The target is the large ribosomal subunit protein uL15/eL18 domain-containing protein from Candidatus Pacearchaeota.

Target sequence: MNKVKIERKLRRKTDPSLVSTIITSKKNPAWIKISHIISGPRRRKIALNLDEISAQCKDGESVLVPGKVLGTGNLDKKLKIVALHFSESAREKLKKSKIEMLHIDEEMKKNPHAKDIKILTERK

Starting nanobody, numbered sequentially along the chain: QVQLVESGGGLVQAGGSLRLSCAASERTLSIYSMGWFRQAPGKEREFVAAIDLILGRTDYADSVKGRFTISRDNNKNTISLQMNSLKPEDTAVYYCAASSWLQPRRSESDYKHWGQGTQVTVSS

Predicted complex (target, then binder):
Amino acid sequence: MNKVKIERKLRRKTDPSLVSTIITSKKNPAWIKISHIISGPRRRKIALNLDEISAQCKDGESVLVPGKVLGTGNLDKKLKIVALHFSESAREKLKKSKIEMLHIDEEMKKNPHAKDIKILTERK
Amino acid sequence: QVQLVESGGGLVQAGGSLRLSCAASERTLSIYSMGWFRQAPGKEREFVAAIDLILGRTDYADSVKGRFTISRDNNKNTISLQMNSLKPEDTAVYYCAASSWLQPRRSESDYKHWGQGTQVTVSS
């Protein structure tokens, strides 16, 4: 049994930035569901590559990944992507394509009522 | 994976009422709003009503506003459509749909999960 590994995961569960995001989103009724996802273990399972995001989206959409965005593949649609974390390769590709990237905190400030946001959690 | 099951359709005389229900087999990370669409013979499927599952915000097609009421049961992953003052023009197959958007959506292309439909027939 790998008890030490489980305990390390529990002790490393919270990053100060993530805790702040969870607290802020929990206080906002429109964002409470996102707060529940990112406060639990499901956020670690949510990691989407650019091609998976592209397959699920249309031009002009705002999409939120309550987890990580990774850099495999390409994204040729004009999107706004909101996430907790963007890998270095994802950031580089999205910058080259001039695709807007936001942290969840930034989006909550700009969009407190969560309008026109589609949530992506599943691979395609 | 997500299955939507409609119930409550049938035959009713003009001026009467029906209540449709739709249950989702599970509330996954991909369902944040639900709605009803309908399709009469020879016509395109059209929006009827939608509700978000977070705040309960609603939206209605003009043709049903004031006569139909969409509601949700947060504990049972169900929505209902109370249809009053029914007219022959309301005759159609009614479909339940579910979406990953955080607010009600009118476009059928925003809904990824669909029920099999239930027939509503309003006789004069």

All structures here were computed, and every binding outcome is a prediction drawn from them rather than a measurement.

The first step was L29P in CDR1, where the leucine rested against target I37, R42 and T121. The substitution was predicted to diminish binding. No reliable pose emerged, perhaps because proline shortened the side chain's reach and constrained the loop.

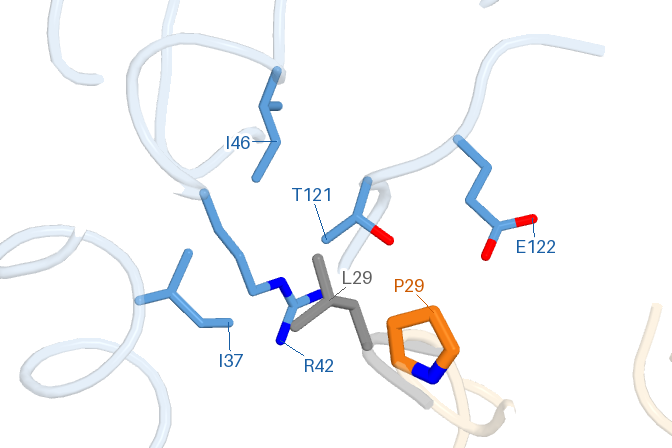
L29P is shown near target I37, R42 and T121, with the old side chain gray, the new one orange and target residues blue. These views use one predicted model apiece and draw its polar contacts as dashes; a bond that most other predictions lack is treated as absent in the text.

Next came Y32F, at a CDR1 tyrosine that touched target K33 and I119. Predicted binding was boosted, and this design became the current lead. Phenylalanine kept those contacts and added target I37, while binder S30 gained a hydrogen bond to target E122. A ring without a hydroxyl probably sat more easily among the isoleucines.

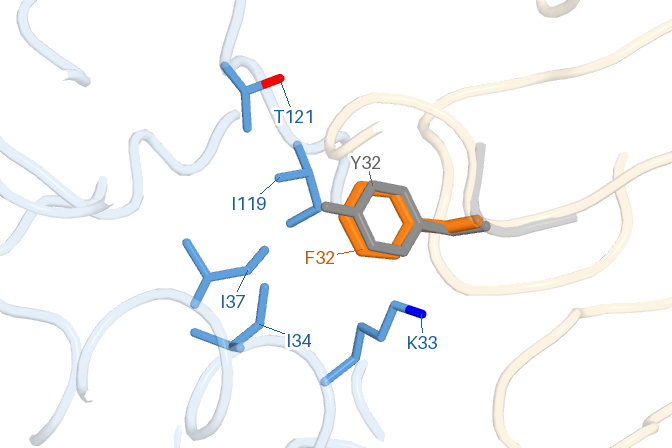
Y32F is shown with target K33, I34, I37 and I119.

W101H and S109L were then paired in CDR3. The tryptophan had lain against target E61, D116, I117 and K118, and the serine had hydrogen-bonded to target K58. Together they were predicted to diminish binding sharply. The complex could not be modelled with confidence, and either the smaller ring or the missing hydroxyl might have been responsible.

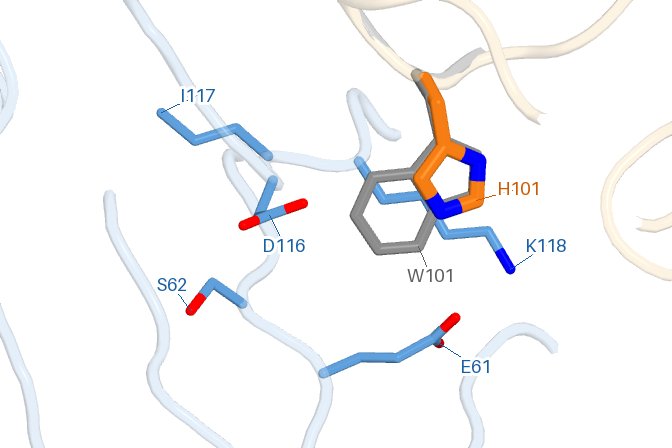
W101H is shown with target E61, D116, I117 and K118.

Another step combined F32Y with L55I in CDR2. Binder F32 had touched target K33, I37 and I119, and binder L55 had covered target P29 and A30. Predicted binding was essentially unchanged, so the current lead stayed. Tyrosine lost target I37, isoleucine lost target A30, and the binder S30 hydrogen bond disappeared, while the backbone of binder S109 gained one to target K58. The contacts did not clearly explain why these losses cost so little.

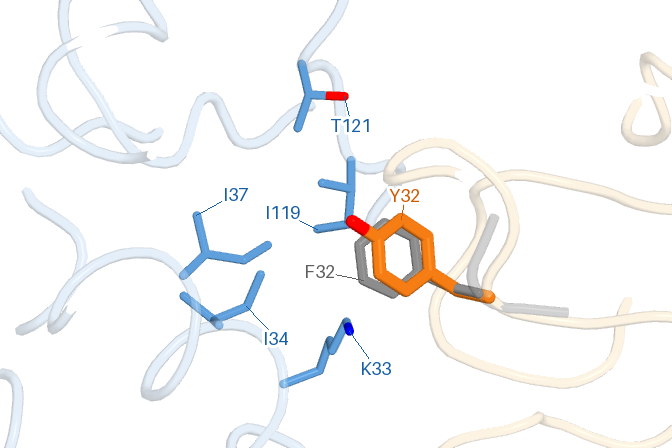
F32Y is shown with target K33, I37 and I119.

R105I replaced a CDR3 arginine that formed a salt bridge with target D116. A large drop in binding was predicted. There was no dependable pose, which suggested that the charge pair, impossible for isoleucine, helped secure the loop.

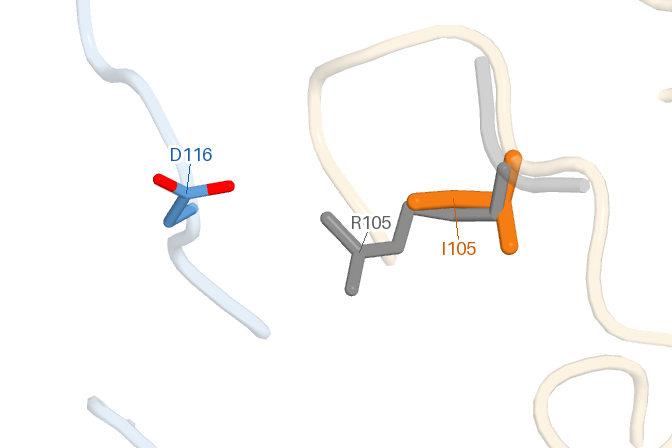
R105I is shown with target D116.

In CDR2, R57Y changed an arginine that hydrogen-bonded to the backbone of target H113. This was predicted to diminish binding greatly, and the nanobody's placement became uncertain. Tyrosine can donate a hydrogen bond, but its rigid ring may have been unable to match arginine's flexible reach.

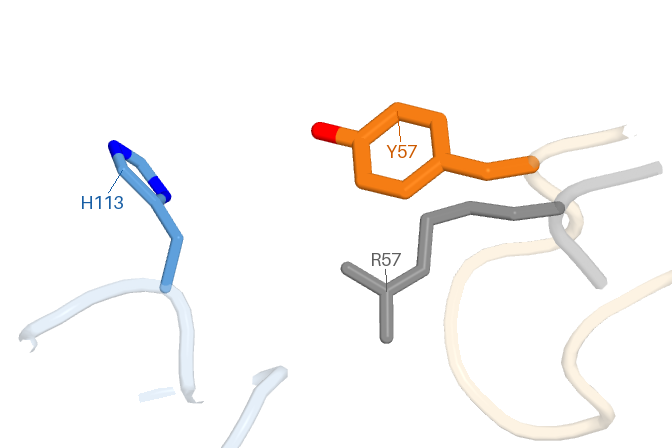
R57Y is shown with target H113.

R57F and R105N together altered the arginines that engaged target H113 and D116, respectively. The pair was predicted to diminish binding severely, leaving no trustworthy pose. Phenylalanine has no side-chain donor, and asparagine is short and uncharged, so both interactions were plausibly lost, though neither substitution could be blamed individually.

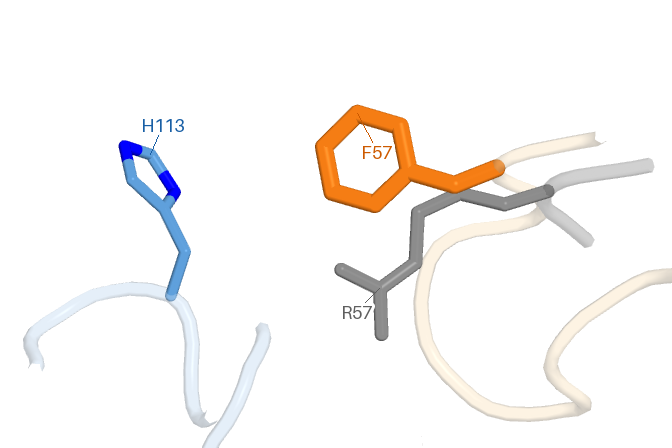
R57F is shown with target H113.

K112R exchanged a CDR3 lysine that, in the current lead, hydrogen-bonded to target Q56. Binding was predicted to hold steady, and the substitution was not kept. Arginine preserved the bond but lay near the like-charged target K124. Binder Q103 gained contact with target D116, while binder S30 lost its bond to target E122. Either long, basic side chain apparently served here.

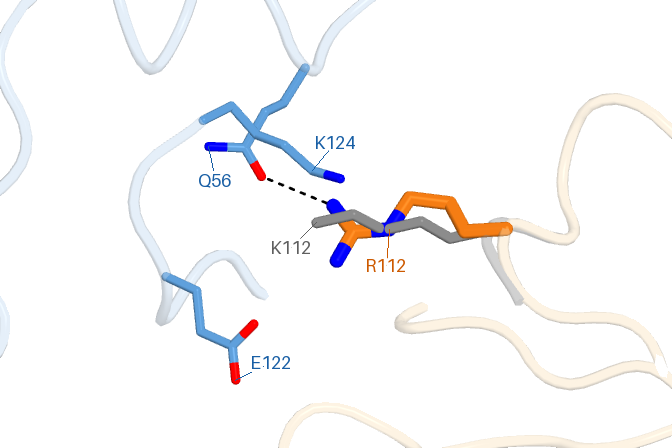
K112R is shown with target Q56, E122 and K124.

W101H was then tried alone, at the tryptophan spanning target E61 and D116 through K118. Predicted binding fell steeply, with no credible pose. Histidine probably covered too little of this surface. This substitution was enough to account for the earlier paired result, leaving the effect of S109L unknown.

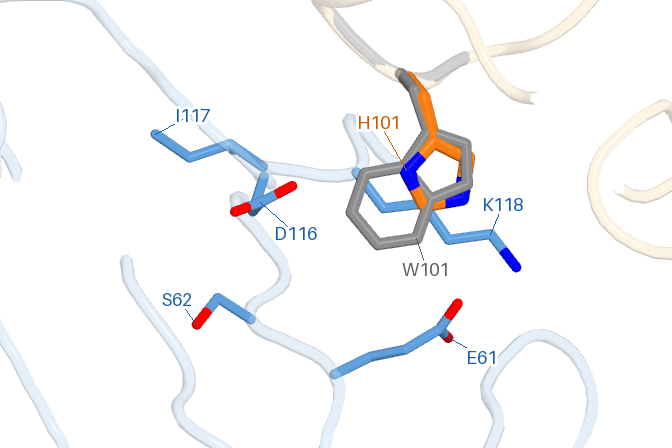
W101H is shown with target E61, S62, D116, I117 and K118.

I54L moved the branch point of a CDR2 side chain that sat against target A30 and K33. It was predicted to diminish binding greatly, and no convincing complex formed in the model. Since the two residues are equal in size and similarly hydrophobic, shape was the likely cause.

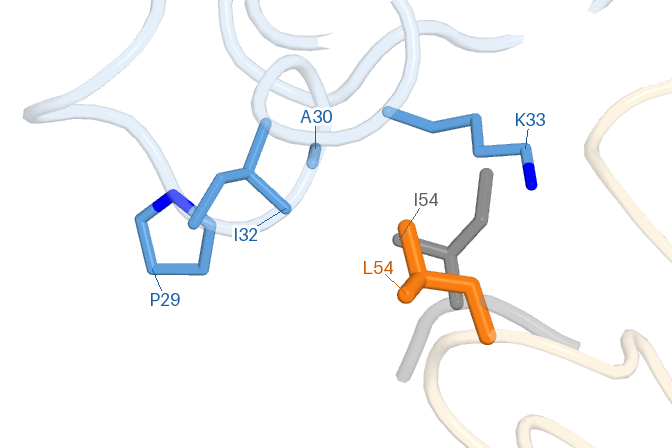
I54L is shown with target P29, A30, I32 and K33.

Next door, L55G removed the side chain covering target P29 and A30. The prediction was for much diminished binding, without a settled pose. Glycine presumably left this nonpolar patch bare and may also have loosened the loop.

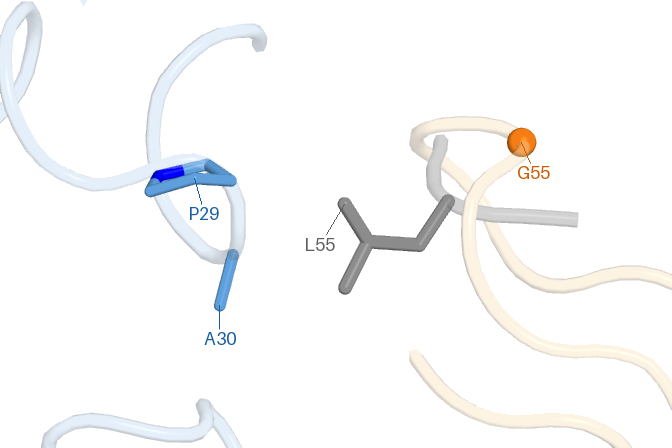
L55G is shown with target P29 and A30.

The following step joined L29R with L102V. Binder L29 had touched target I37, R42 and T121, while L102 in CDR3 had contacted target I117 and I119 and shared a backbone hydrogen bond with I117. The combination was predicted to boost binding and became the current lead. Valine retained the leucine's contacts, whereas arginine touched only target R42. The contacts did not explain the gain, and neither substitution could be credited alone.

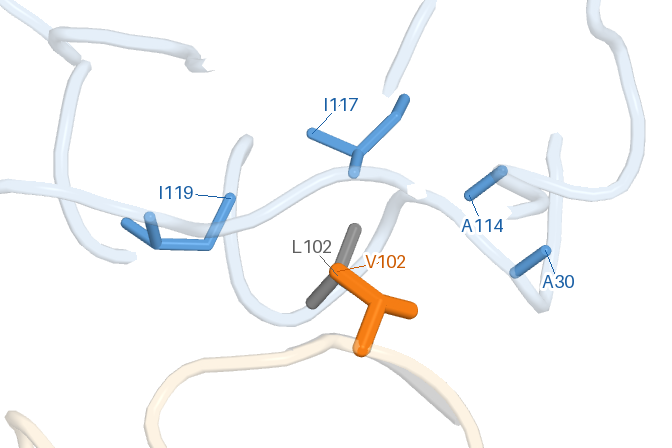
L102V is shown with target A30, A114, I117 and I119.

On this new lead, I54L was revisited, with the isoleucine still against target A30 and K33. It was predicted to diminish binding. This time a pose was obtained, in which leucine kept target A30 but traded K33 for P29 and I32. That shift supported the idea that isoleucine's shape fitted the helix better.

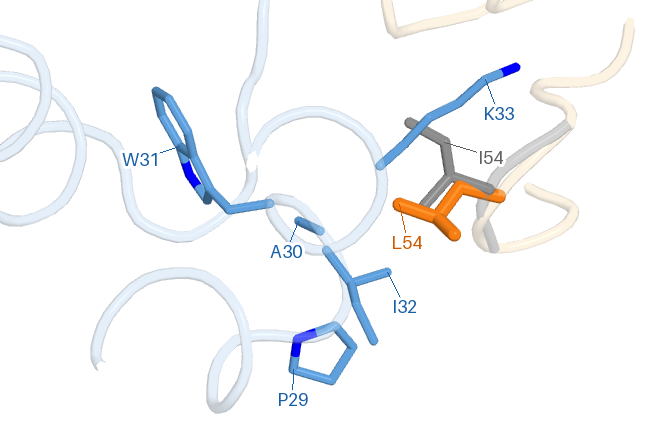
I54L is shown with target P29, A30, I32 and K33.

L55N put an amide in place of the leucine over target P29 and A30. Binding was predicted to diminish markedly, and the pose was unreliable. Taken with glycine, and with isoleucine's tolerance in a paired step, this pointed to a need for hydrophobic bulk.

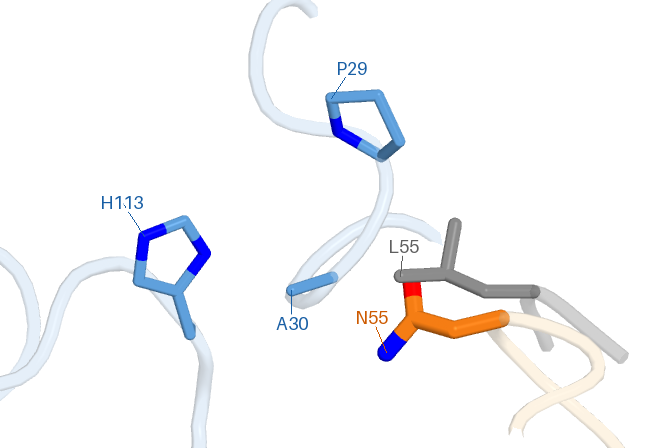
L55N is shown with target P29, A30 and H113.

R57Y was also retried, at the arginine bonded to the target H113 backbone. Once more a large loss of binding was predicted, with no well-defined pose. The dependence on arginine seemed to persist across both leads.

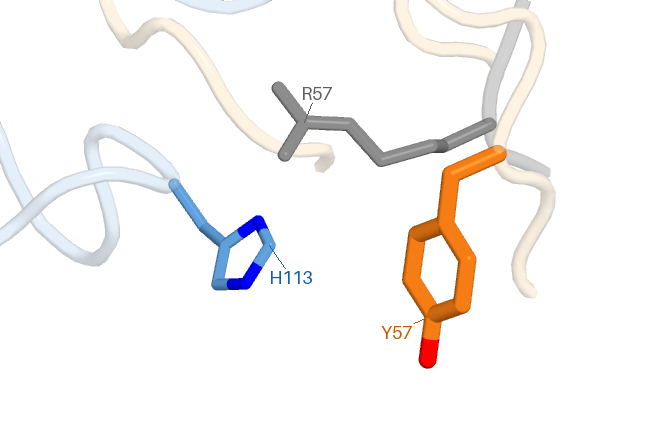
R57Y is shown with target H113.

R29E reversed the charge of the CDR1 residue lying against target R42. This was predicted to boost binding, and the design became the current lead. Glutamate formed a salt bridge with target R42 and restored contact with target I37. Binder F32 also reached target I34, binder S100 settled against target I119, and binder K112 was no longer close to target K124. Replacing like charges with opposite ones was the likeliest reason for the gain.

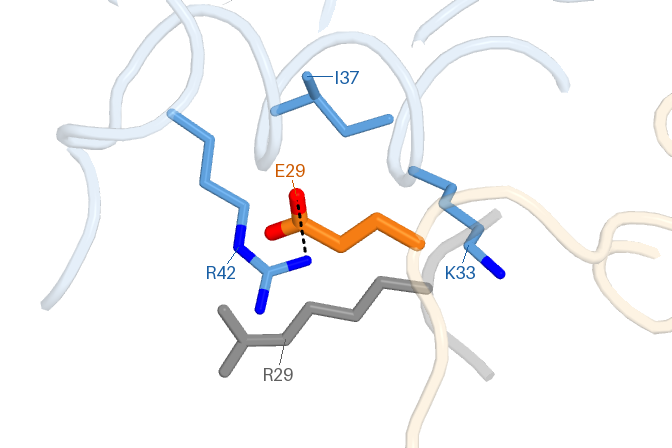
R29E is shown with target K33, I37 and R42.

I31E changed a CDR1 residue whose backbone hydrogen-bonded to target K33. The substitution was predicted to diminish binding. The backbone bond survived, but glutamate formed no salt bridge with that lysine. Binder S30 gained hydrogen bonds to target R42 and T121, while binder S100 lost its close packing with target I119. These mixed changes offered no clear explanation.

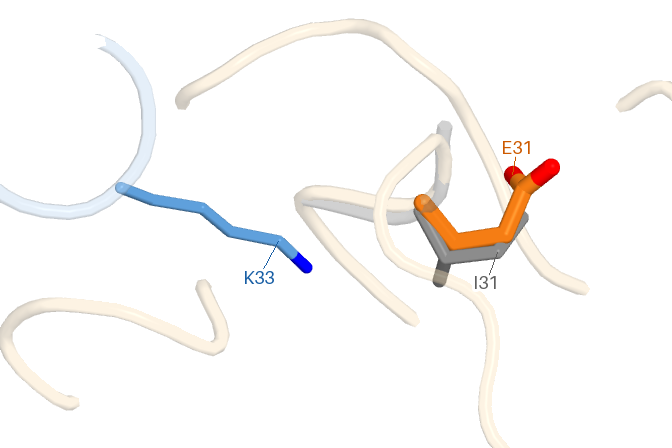
I31E is shown with target K33.

The best design overall carried L29E, Y32F and L102V. It had a confidently modelled interface and was predicted to bind far better than the starting nanobody.

Final sequence: QVQLVESGGGLVQAGGSLRLSCAASERTESIFSMGWFRQAPGKEREFVAAIDLILGRTDYADSVKGRFTISRDNNKNTISLQMNSLKPEDTAVYYCAASSWVQPRRSESDYKHWGQGTQVTVSS

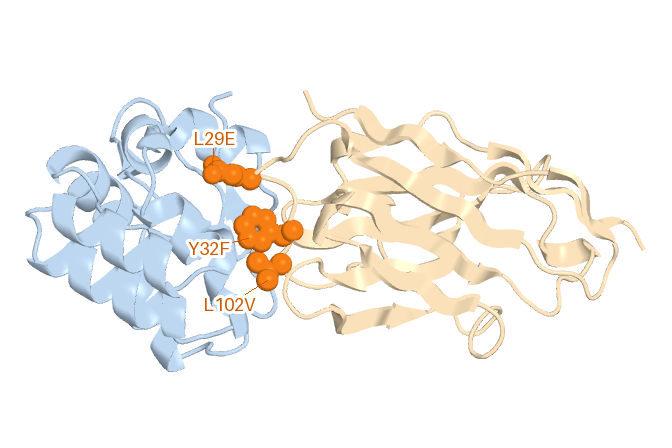
The whole final complex is shown with the target pale blue, the binder pale orange and the side chains that differ from the start as orange spheres.

For this target, the predictions favor an acidic residue at binder position 29, opposite target R42, and phenylalanine at 32, against target K33, I34, I37 and I119. In CDR2 they favor isoleucine at 54, a bulky aliphatic residue at 55 over target P29 and A30, and arginine at 57 reaching the target H113 backbone.

In CDR3, the favored design bonds the backbones of binder S100 and V102 to target I119 and I117, lays binder W101 across the adjoining surface, and meets target D116 with binder Q103 and R105. Valine suits position 102, although its own contribution was never isolated, and either lysine or arginine serves at 112.

The predictions argue against proline at binder position 29, glutamate at 31, leucine at 54, and glycine or asparagine at 55. They also disfavor an aromatic ring at 57, histidine at 101 and loss of the positive charge at 105.